Learning from swaps at a nanobody interface

What are we trying to bind? The target is a DUF1353 domain-containing protein from Desulfovibrionaceae, and the chain we work with may be only one domain of it.

Target sequence: MNLIAPESYLVASQAERAAVVNGCGPGGWRVDLIPDHLCGLDISEACNIHDWQYHEGKDRQAADVTLYLNLCIVVLCHGGPLEPLRLGAALVMYRAVRECGARFFGAQR

The binder is a nanobody, a single antibody domain that reaches its target mainly through three loops, CDR1, CDR2 and CDR3.

Starting binder sequence: QVQLQESGGGLVQAGGSLRLSCAASGTIDNIFLMGWYRQAPGKEREFVAAIFYNGTIVYADSVKGRFTISRDNAKNTVYLQMNSLKPEDTAVYYCAVNIFDAEPEYAEFYWGQGTQVTVSS

Structure prediction before any mutation:
């Protein structure tokens, strides 16, 4: 299963990615708002891509849409009886980053 | 509002093939994904296949290599080519469409009425 990511993320070394990503968010409060799993489903790679896009600071709406797309891909690939709940949770996470993410967008404040 | 019209179901012998179609109409400017679910009697509805707006395709493990999803963007129609059918594939097949708009934020799933697929042994 391949998630959607900008080329800059795909060509980056493991060290470059590790310097930027915090799993499901940069800093403490955003990690608490964006969990590293979705109703028991591991979403770490989707969050890593989102963190990378936020660090680059190019297009916040595009980064947030990419997160939602990747969460839907992960949820559908997994399937199971929790799929409807997980799809709903993916939308809630999208709305959370739209409402609360602006102060974390960009390389430095 | 989105309307979904499914077609192509029927009775087929094991090993046979069917092609399902689902046409979307109405307020369809922002289709995020189109796909197929199925439900056998006494079982939960399960995911079969989906195609996302960017062309990403996802299959359930049980159908990989046998089913092929495709889309005609001009007609807003998704197809499911089902080959090497097994009795276990017997179910009502439902078309699903997700509409997603980033601004204003809007997401909605739409479901078709279903089309029966019966695979005899």
């Amino acid at each position: 299963m391949n998630l959607i990511a900008p080329e800059s993320y795909l060509v980056a070394s493991q060290a470059e990615r590790a310097a930027v990503v915090n799993g499901c968010g940069p800093g403490g409060w955003r990690v608490d708002l964006i969990p590293d799993h979705l109703c028991g489903l591991d979403i770490s790679e989707a969050c890593n891509i989102h963190d990378w896009q936020y660090h680059e600071g190019k297009d916040r709406q595009a980064a947030d849409v990419t997160l939602y797309l990747n969460l839907c891909i992960v949820v559908l690939c997994h399937g199971g009886p929790l799929e409807p709940l997980r799809l709903g949770a993916a939308l809630v996470m999208y709305r959370a980053v739209r409402e609360c993410g602006a102060r974390f967008f960009g390389a430095q404040r | 509002q989105v309307q979904l019209q499914e077609s192509g179901g029927g009775l087929v012998q094991a090993g046979g093939s069917l092609r399902l179609s689902c046409a979307a109409s109405g307020t369809i400017d922002n289709i995020f994904l189109m796909g197929w679910y199925r439900q056998a009697p006494g079982k939960e509805r399960e995911f079969v296949a989906a195609i996302f707006y960017n062309g990403t395709i996802v299959y359930a493990d049980s159908v990989k290599g046998r089913f092929t999803i495709s889309r005609d963007n001009a007609k807003n129609t998704v197809y499911l080519q089902m080959n090497s059918l097994k009795p276990e594939d017997t179910a009502v097949y439902y078309c699903a469409v997700n509409i997603f708009d980033a601004e204003p934020e809007y997401a909605e799933f739409y479901w078709g009425q279903g089309t029966q697929v019966t695979v005899s042994s």

Residues are numbered sequentially along each chain as shown, so antibody numbering schemes do not apply. Everything here, structures and binding outcomes alike, is computed rather than measured, and any of it may turn out to be mistaken.

What does the site look like? It is mostly helical. Target residues Val65, Leu69, Cys72, Ile73, Leu76, Leu87 and Leu91 offer a greasy surface, with the aromatic rings of Tyr68 and Tyr94 among them. Charge appears too: Glu83, Arg95, Arg98 and, close by, Glu99. In the starting model, the binder's CDR1 and CDR2 meet much of the greasy part, while CDR3 reaches toward Tyr94 and the arginines. Each round tries a swap on the incumbent, the best design so far.

We begin in CDR2, where the binder's Tyr53 rests against the target's Leu69. Is binding higher or lower after p.Tyr53Arg? Lower, by prediction, so the incumbent stays. The model gives no trustworthy placement for the new arginine, so there are no contacts to read. A likely reason is that a charged side chain gains little beside a greasy leucine.

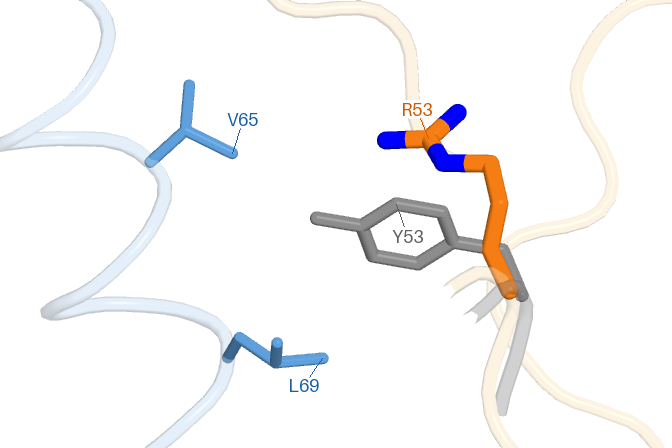
Close-up of p.Tyr53Arg near target residues Val65 and Leu69, with the old side chain gray, the new one orange and the target blue. In every panel, a dashed line is a polar contact in that particular model; only those that persist from model to model count as bonds in the text.

One residue earlier sits the binder's Phe52, nestled among the target's Leu69, Cys72, Ile73 and Leu76. Is p.Phe52Tyr, which keeps the ring and adds a hydroxyl, predicted to strengthen or weaken binding? It is predicted to weaken it, and by a wide margin, so the incumbent stays. Again the new side chain can't be placed with confidence. The hydroxyl is the only thing added, so its polarity probably sits badly in such greasy company.

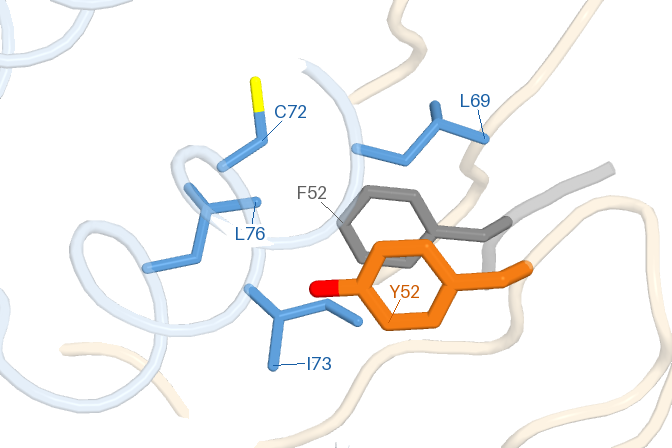
Close-up of p.Phe52Tyr near target residues Leu69, Cys72, Ile73 and Leu76.

Now the binder's Ala50, also in CDR2, which only grazes the target's Leu76. Suppose we are deciding whether to order p.Ala50Phe: does it bind better or worse than the incumbent? Neither; the prediction is about the same, and the swap is not carried forward. The phenylalanine does lie against Leu76, more firmly than alanine did, yet the extra contact brings no predicted gain. The contacts don't tell us why.

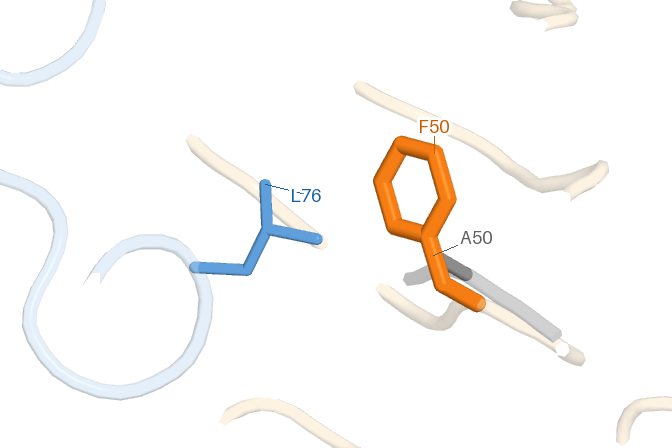
Close-up of p.Ala50Phe near target residue Leu76.

Over to CDR3, where the binder's Ala107 touches the target's Leu91. Is p.Ala107Phe harmful or helpful? Neither, apparently; predicted binding hardly moves and the incumbent stays. The larger side chain still meets Leu91, but the binder's Tyr37 no longer leans on Glu83, nor Phe109 on Leu87. Perhaps what the added bulk offers is offset by those losses.

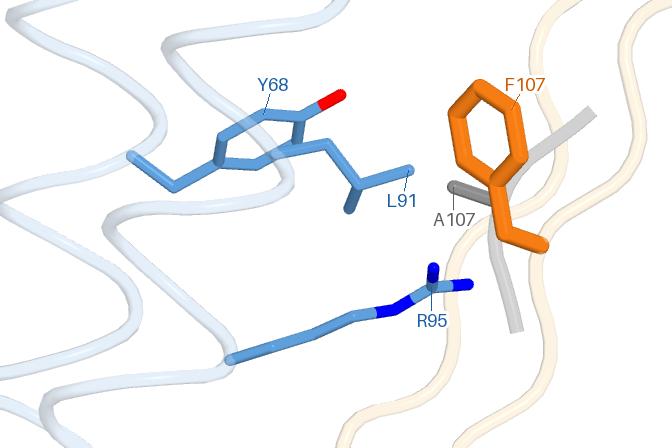
Close-up of p.Ala107Phe near target residues Tyr68, Leu91 and Arg95.

The binder's Glu105, in CDR3, lies along the target's Tyr94 and Arg98, with the like charge of Glu99 close by. Is binding preserved in the p.Glu105Arg variant, which reverses the charge? Yes, essentially preserved, by prediction, and the incumbent stays. Arginine forms a salt bridge with Glu99 and keeps its contacts with Tyr94 and Arg98, while the backbone at 105 hydrogen-bonds to Arg95. But it now sits near the like charge of Arg98, so one electrostatic problem may simply have replaced another.

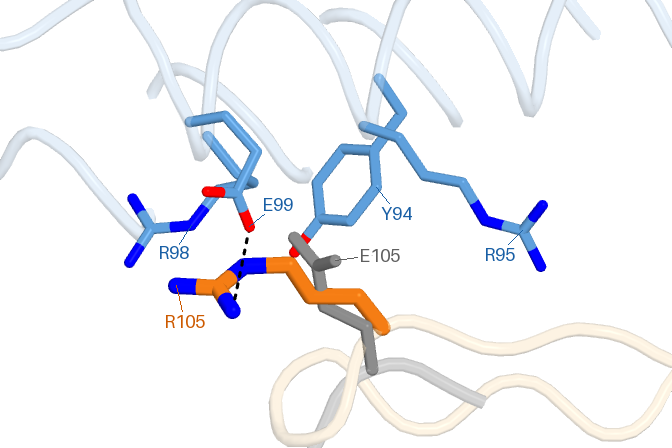
Close-up of p.Glu105Arg near target residues Tyr94, Arg95, Arg98 and Glu99.

The binder's Ala102, also in CDR3, sits against the target's Gln61. Is predicted binding higher or lower after p.Ala102Thr? Neither; it is essentially the same, and the swap is set aside. Threonine keeps the contact and adds a hydrogen bond to Gln61. That is sensible chemistry between two polar side chains, but it may be worth little if both could otherwise bond to water.

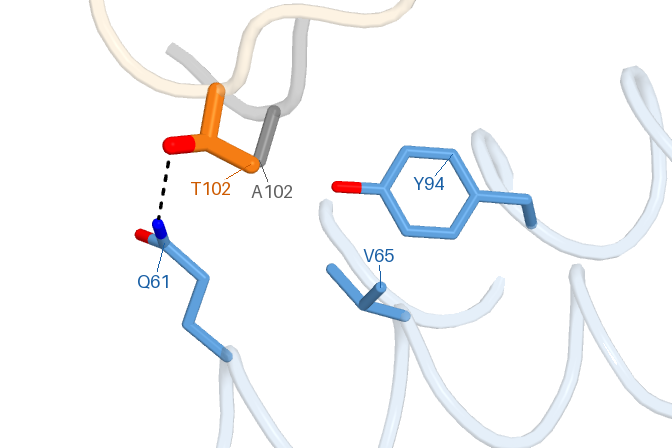
Close-up of p.Ala102Thr near target residues Gln61, Val65 and Tyr94.

Back in CDR2, the binder's Thr56 lightly brushes the target's Ile4 and Ile73. Is p.Thr56Tyr predicted to strengthen or weaken binding? Neither; predicted binding stays about the same, as does the incumbent. Tyrosine settles against both isoleucines and hydrogen-bonds to the backbone of the target's Asn2, and elsewhere the binder's Glu105 pairs with Arg95. That looks like a richer interface, and the contacts don't explain why it scores no gain.

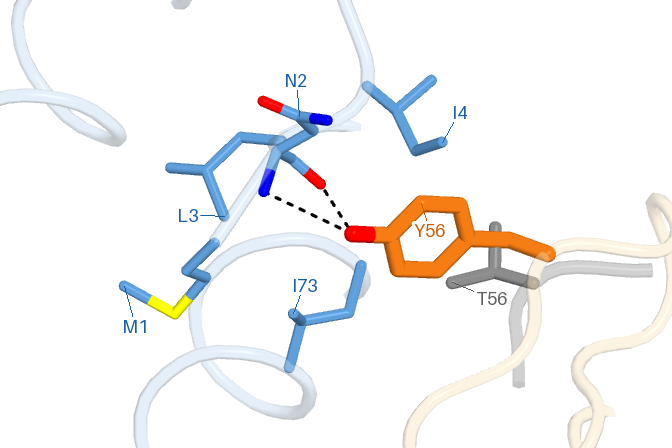
Close-up of p.Thr56Tyr near target residues Met1, Asn2, Leu3, Ile4 and Ile73.

At the start of CDR3, the binder's Asn98 just reaches the target's Tyr68. If we were choosing whether to order p.Asn98Ile, would it bind better or worse than the incumbent? Worse; binding is predicted to drop, and the incumbent stays. The isoleucine has no reliable modelled position. Perhaps a polar side chain is preferred here, since isoleucine cannot hydrogen-bond through its side chain as asparagine can.

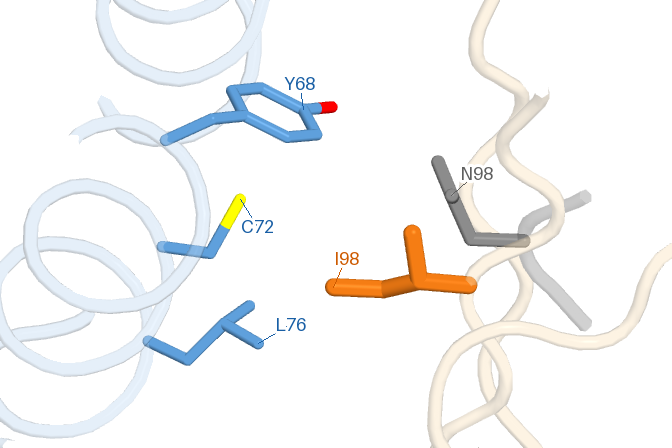
Close-up of p.Asn98Ile near target residues Tyr68, Cys72 and Leu76.

We return to the binder's Phe52, among Leu69, Cys72, Ile73 and Leu76 of the target. Is p.Phe52Leu, greasy but without a ring, harmful or helpful? Harmful, apparently, and the incumbent stays. No confident placement emerges for the leucine. Since it is as nonpolar as one could ask, the likely loss is the breadth of the flat aromatic ring.

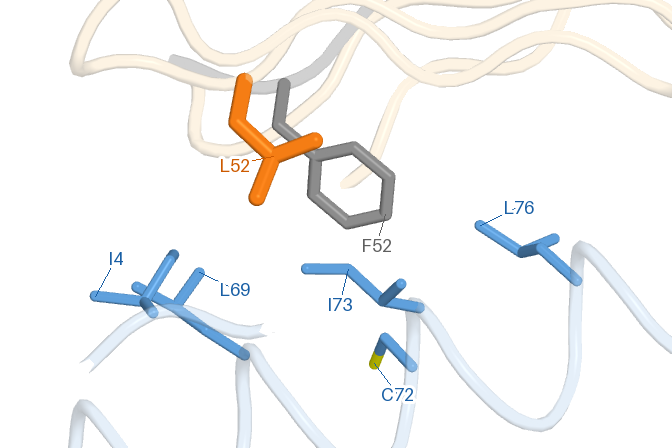
Close-up of p.Phe52Leu near target residues Ile4, Leu69, Cys72, Ile73 and Leu76.

What about a residue doing no obvious work? The binder's Tyr106, in CDR3, has no steady contact with the target. Is binding preserved in the p.Tyr106Thr variant? Preserved and improved, by prediction, so this variant becomes the incumbent. The threonine merely grazes Arg95, and the backbone of the binder's Ala102 gains a hydrogen bond to Tyr94. These are small changes; possibly a smaller side chain lets the loop settle more easily.

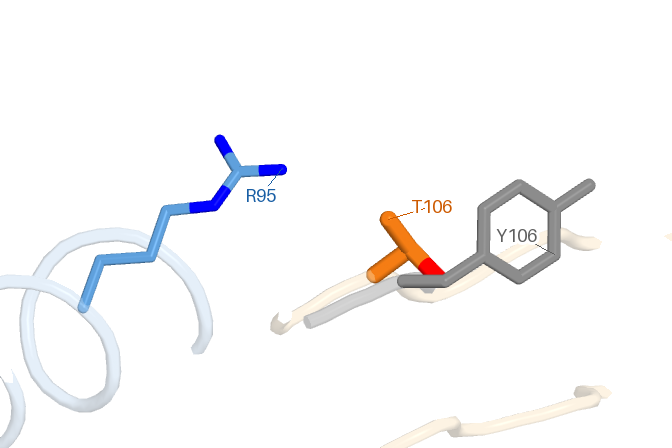
Close-up of p.Tyr106Thr near target residue Arg95.

In CDR1, the binder's Phe32 covers the target's Tyr68, Leu69 and Cys72. Is binding higher or lower after p.Phe32Ile? Lower, the prediction says, and the incumbent stays. Isoleucine keeps only Tyr68, and the whole pose shifts. Asn98 gains a hydrogen bond to Tyr68, but Phe52 loses Leu69, Thr56 loses Ile73, and the Ala102 backbone bond to Tyr94 goes. A smaller side chain without a ring probably covers this surface less well.

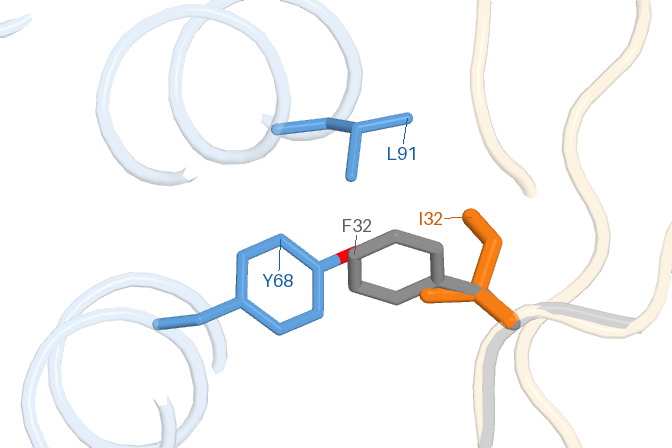
Close-up of p.Phe32Ile near target residues Tyr68 and Leu91, with the old binder laid onto the new pose.

The binder's Glu105 comes up again, resting on the target's Tyr94 and Arg98 while its backbone bonds to Arg95. Is p.Glu105Thr, which removes the charge, predicted to strengthen or weaken binding? It is predicted to strengthen it, and the variant becomes the incumbent. The threonine touches Tyr94 and Arg95, and the backbone bond remains. So similar a set of contacts does not account for the gain; an uncharged side chain may simply suit a patch where both signs of charge lie close.

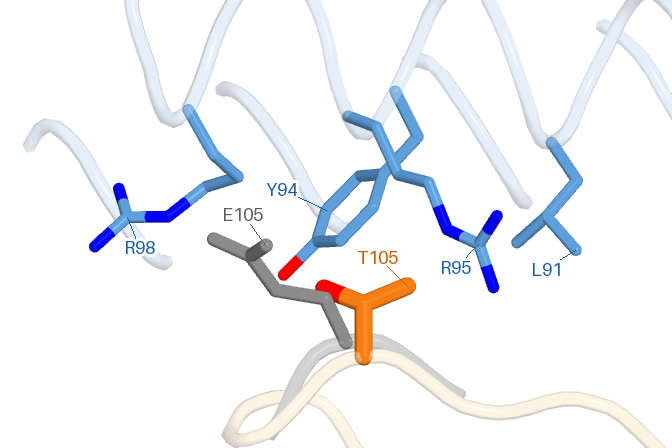
Close-up of p.Glu105Thr near target residues Leu91, Tyr94, Arg95 and Arg98.

Next door, the binder's Pro104 makes no steady contact with the target. Suppose p.Pro104Phe is on the order list: better or worse than the incumbent? Better; binding is predicted to improve by a large step, and this is the new incumbent. The phenylalanine lies against Gln61, and its backbone hydrogen-bonds to Tyr94 and Arg98. Elsewhere Phe32 regains no less than Cys72, Tyr53 reaches Val65 and Asn98 bonds to Tyr68, while Thr105 gives up its firm contacts with Tyr94 and Arg95, and Ala107 leaves Leu91. A large aromatic side chain probably fills space that proline left unused.

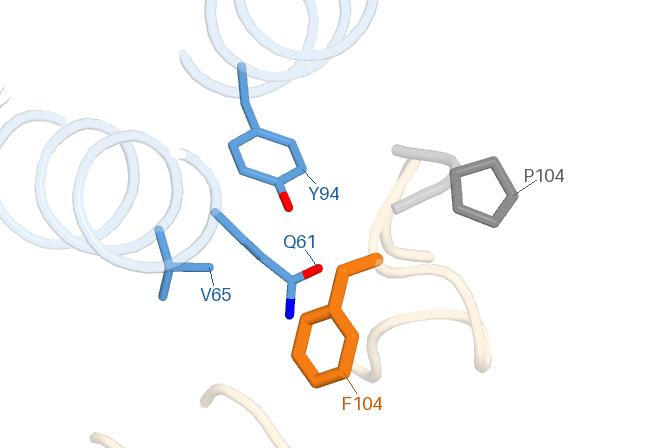
Close-up of p.Pro104Phe near target residues Gln61, Val65 and Tyr94, with the old binder laid onto the new pose.

With CDR3 changed, does the binder's Phe52 answer differently? It still touches Leu69, Cys72, Ile73 and Leu76 of the target. Is p.Phe52Tyr harmful or helpful now? Harmful, apparently, and again by a wide margin, so the incumbent stays. This time the tyrosine can be placed, and it keeps only Leu69. Phe32 trades Cys72 for Val65, and Tyr37 loses both its hydrogen bond and its packing with Glu83. The added polar group again looks like a poor match for a greasy surface.

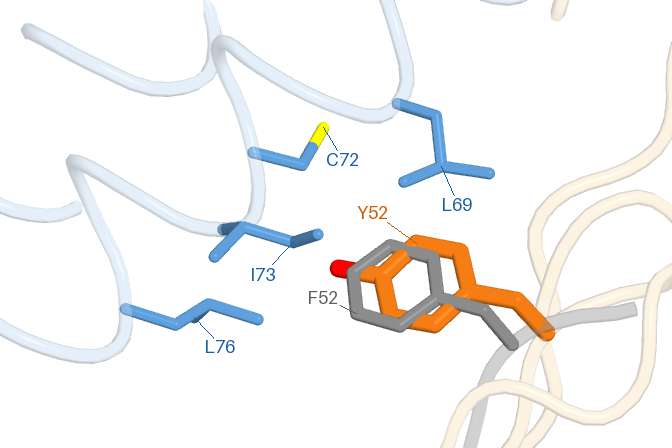
Close-up of p.Phe52Tyr, on the changed loop, near target residues Leu69, Cys72, Ile73 and Leu76.

The binder's Thr105 now only skims the target's Tyr94, Arg95 and Arg98. Is binding preserved in the p.Thr105Val variant, nearly the same size but nonpolar? No, it is predicted to be reduced, and the incumbent stays. Yet valine itself touches more: Leu91, Tyr94 and Arg95. Phe100 and Ala107 also meet Leu91, and the Ala102 backbone bonds to Tyr94. Against that, Phe104 leaves Gln61, Tyr53 leaves Val65 and Asn98 loses its bond to Tyr68. Those losses may outweigh the local gain.

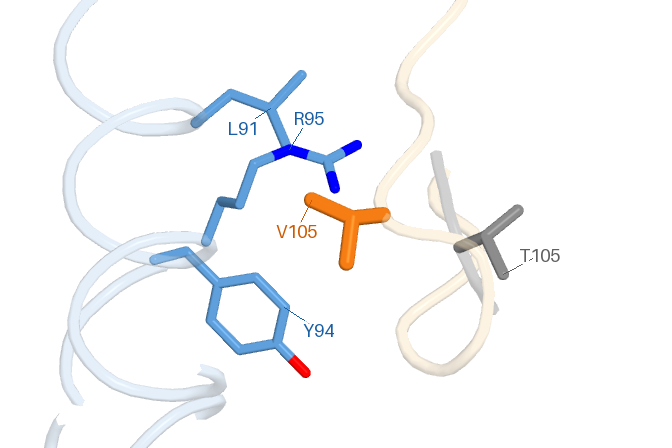
Close-up of p.Thr105Val near target residues Leu91, Tyr94 and Arg95, with the old binder laid onto the new pose.

One more question for the binder's Phe52 and its four neighbors, Leu69, Cys72, Ile73 and Leu76. Is binding higher or lower after p.Phe52Ile? Much lower, by prediction, and the incumbent stays. Isoleucine abandons all four and touches Ile4 instead, while the Phe104 backbone loses its bond to Arg98. Like leucine, it is greasy but has no ring, which probably leaves the surface poorly covered.

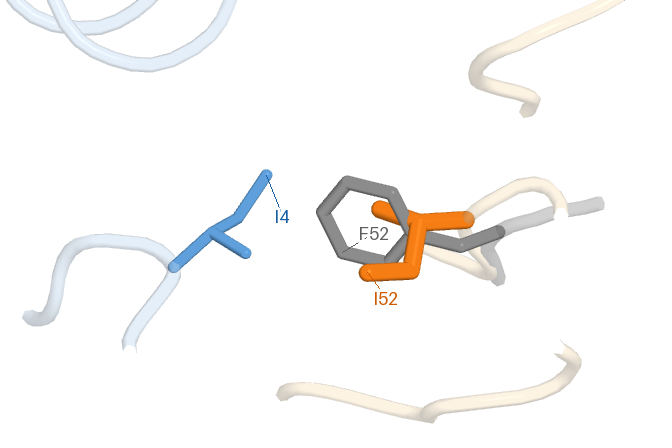
Close-up of p.Phe52Ile near target residue Ile4, with the old binder laid onto the new pose.

So which design stands at the end? It is the one carrying p.Pro104Phe/p.Glu105Thr/p.Tyr106Thr, predicted to bind far better than the starting nanobody.

Final binder sequence: QVQLQESGGGLVQAGGSLRLSCAASGTIDNIFLMGWYRQAPGKEREFVAAIFYNGTIVYADSVKGRFTISRDNAKNTVYLQMNSLKPEDTAVYYCAVNIFDAEFTTAEFYWGQGTQVTVSS

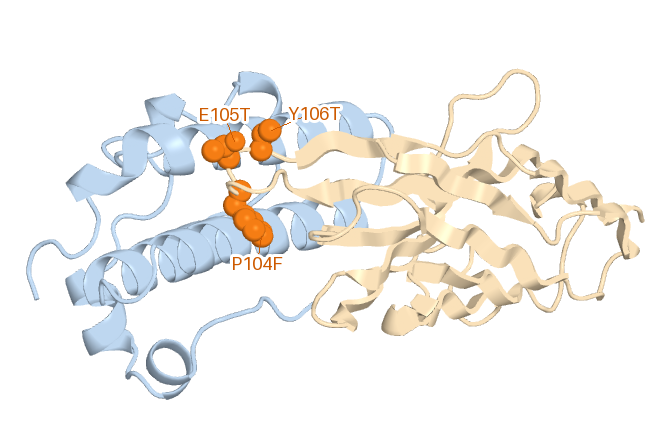
The whole final complex, with the target pale blue, the binder pale orange and the side chains that differ from the start shown as orange spheres.

What, then, does this target want from a binder? The predictions favor a phenylalanine at binder position 52, set against Leu69, Cys72, Ile73 and Leu76: tyrosine, leucine and isoleucine all do worse there, so avoid both added polarity and loss of the ring. They favor phenylalanine over isoleucine at 32, tyrosine over arginine at 53, and asparagine over isoleucine at 98. In CDR3, they favor a large aromatic at 104, near Gln61, and small threonines at 105 and 106. At 105, threonine is preferred to glutamate and to valine, though those comparisons come from different backgrounds, and arginine merely matches glutamate. Positions 50, 56, 102 and 107 tolerate the swaps tried without reward, a reminder that an added contact is not necessarily added affinity. Tyr37, Phe47, Val58, Phe100 and Phe109 also touch the target in the final model, but none was varied, so their importance remains open.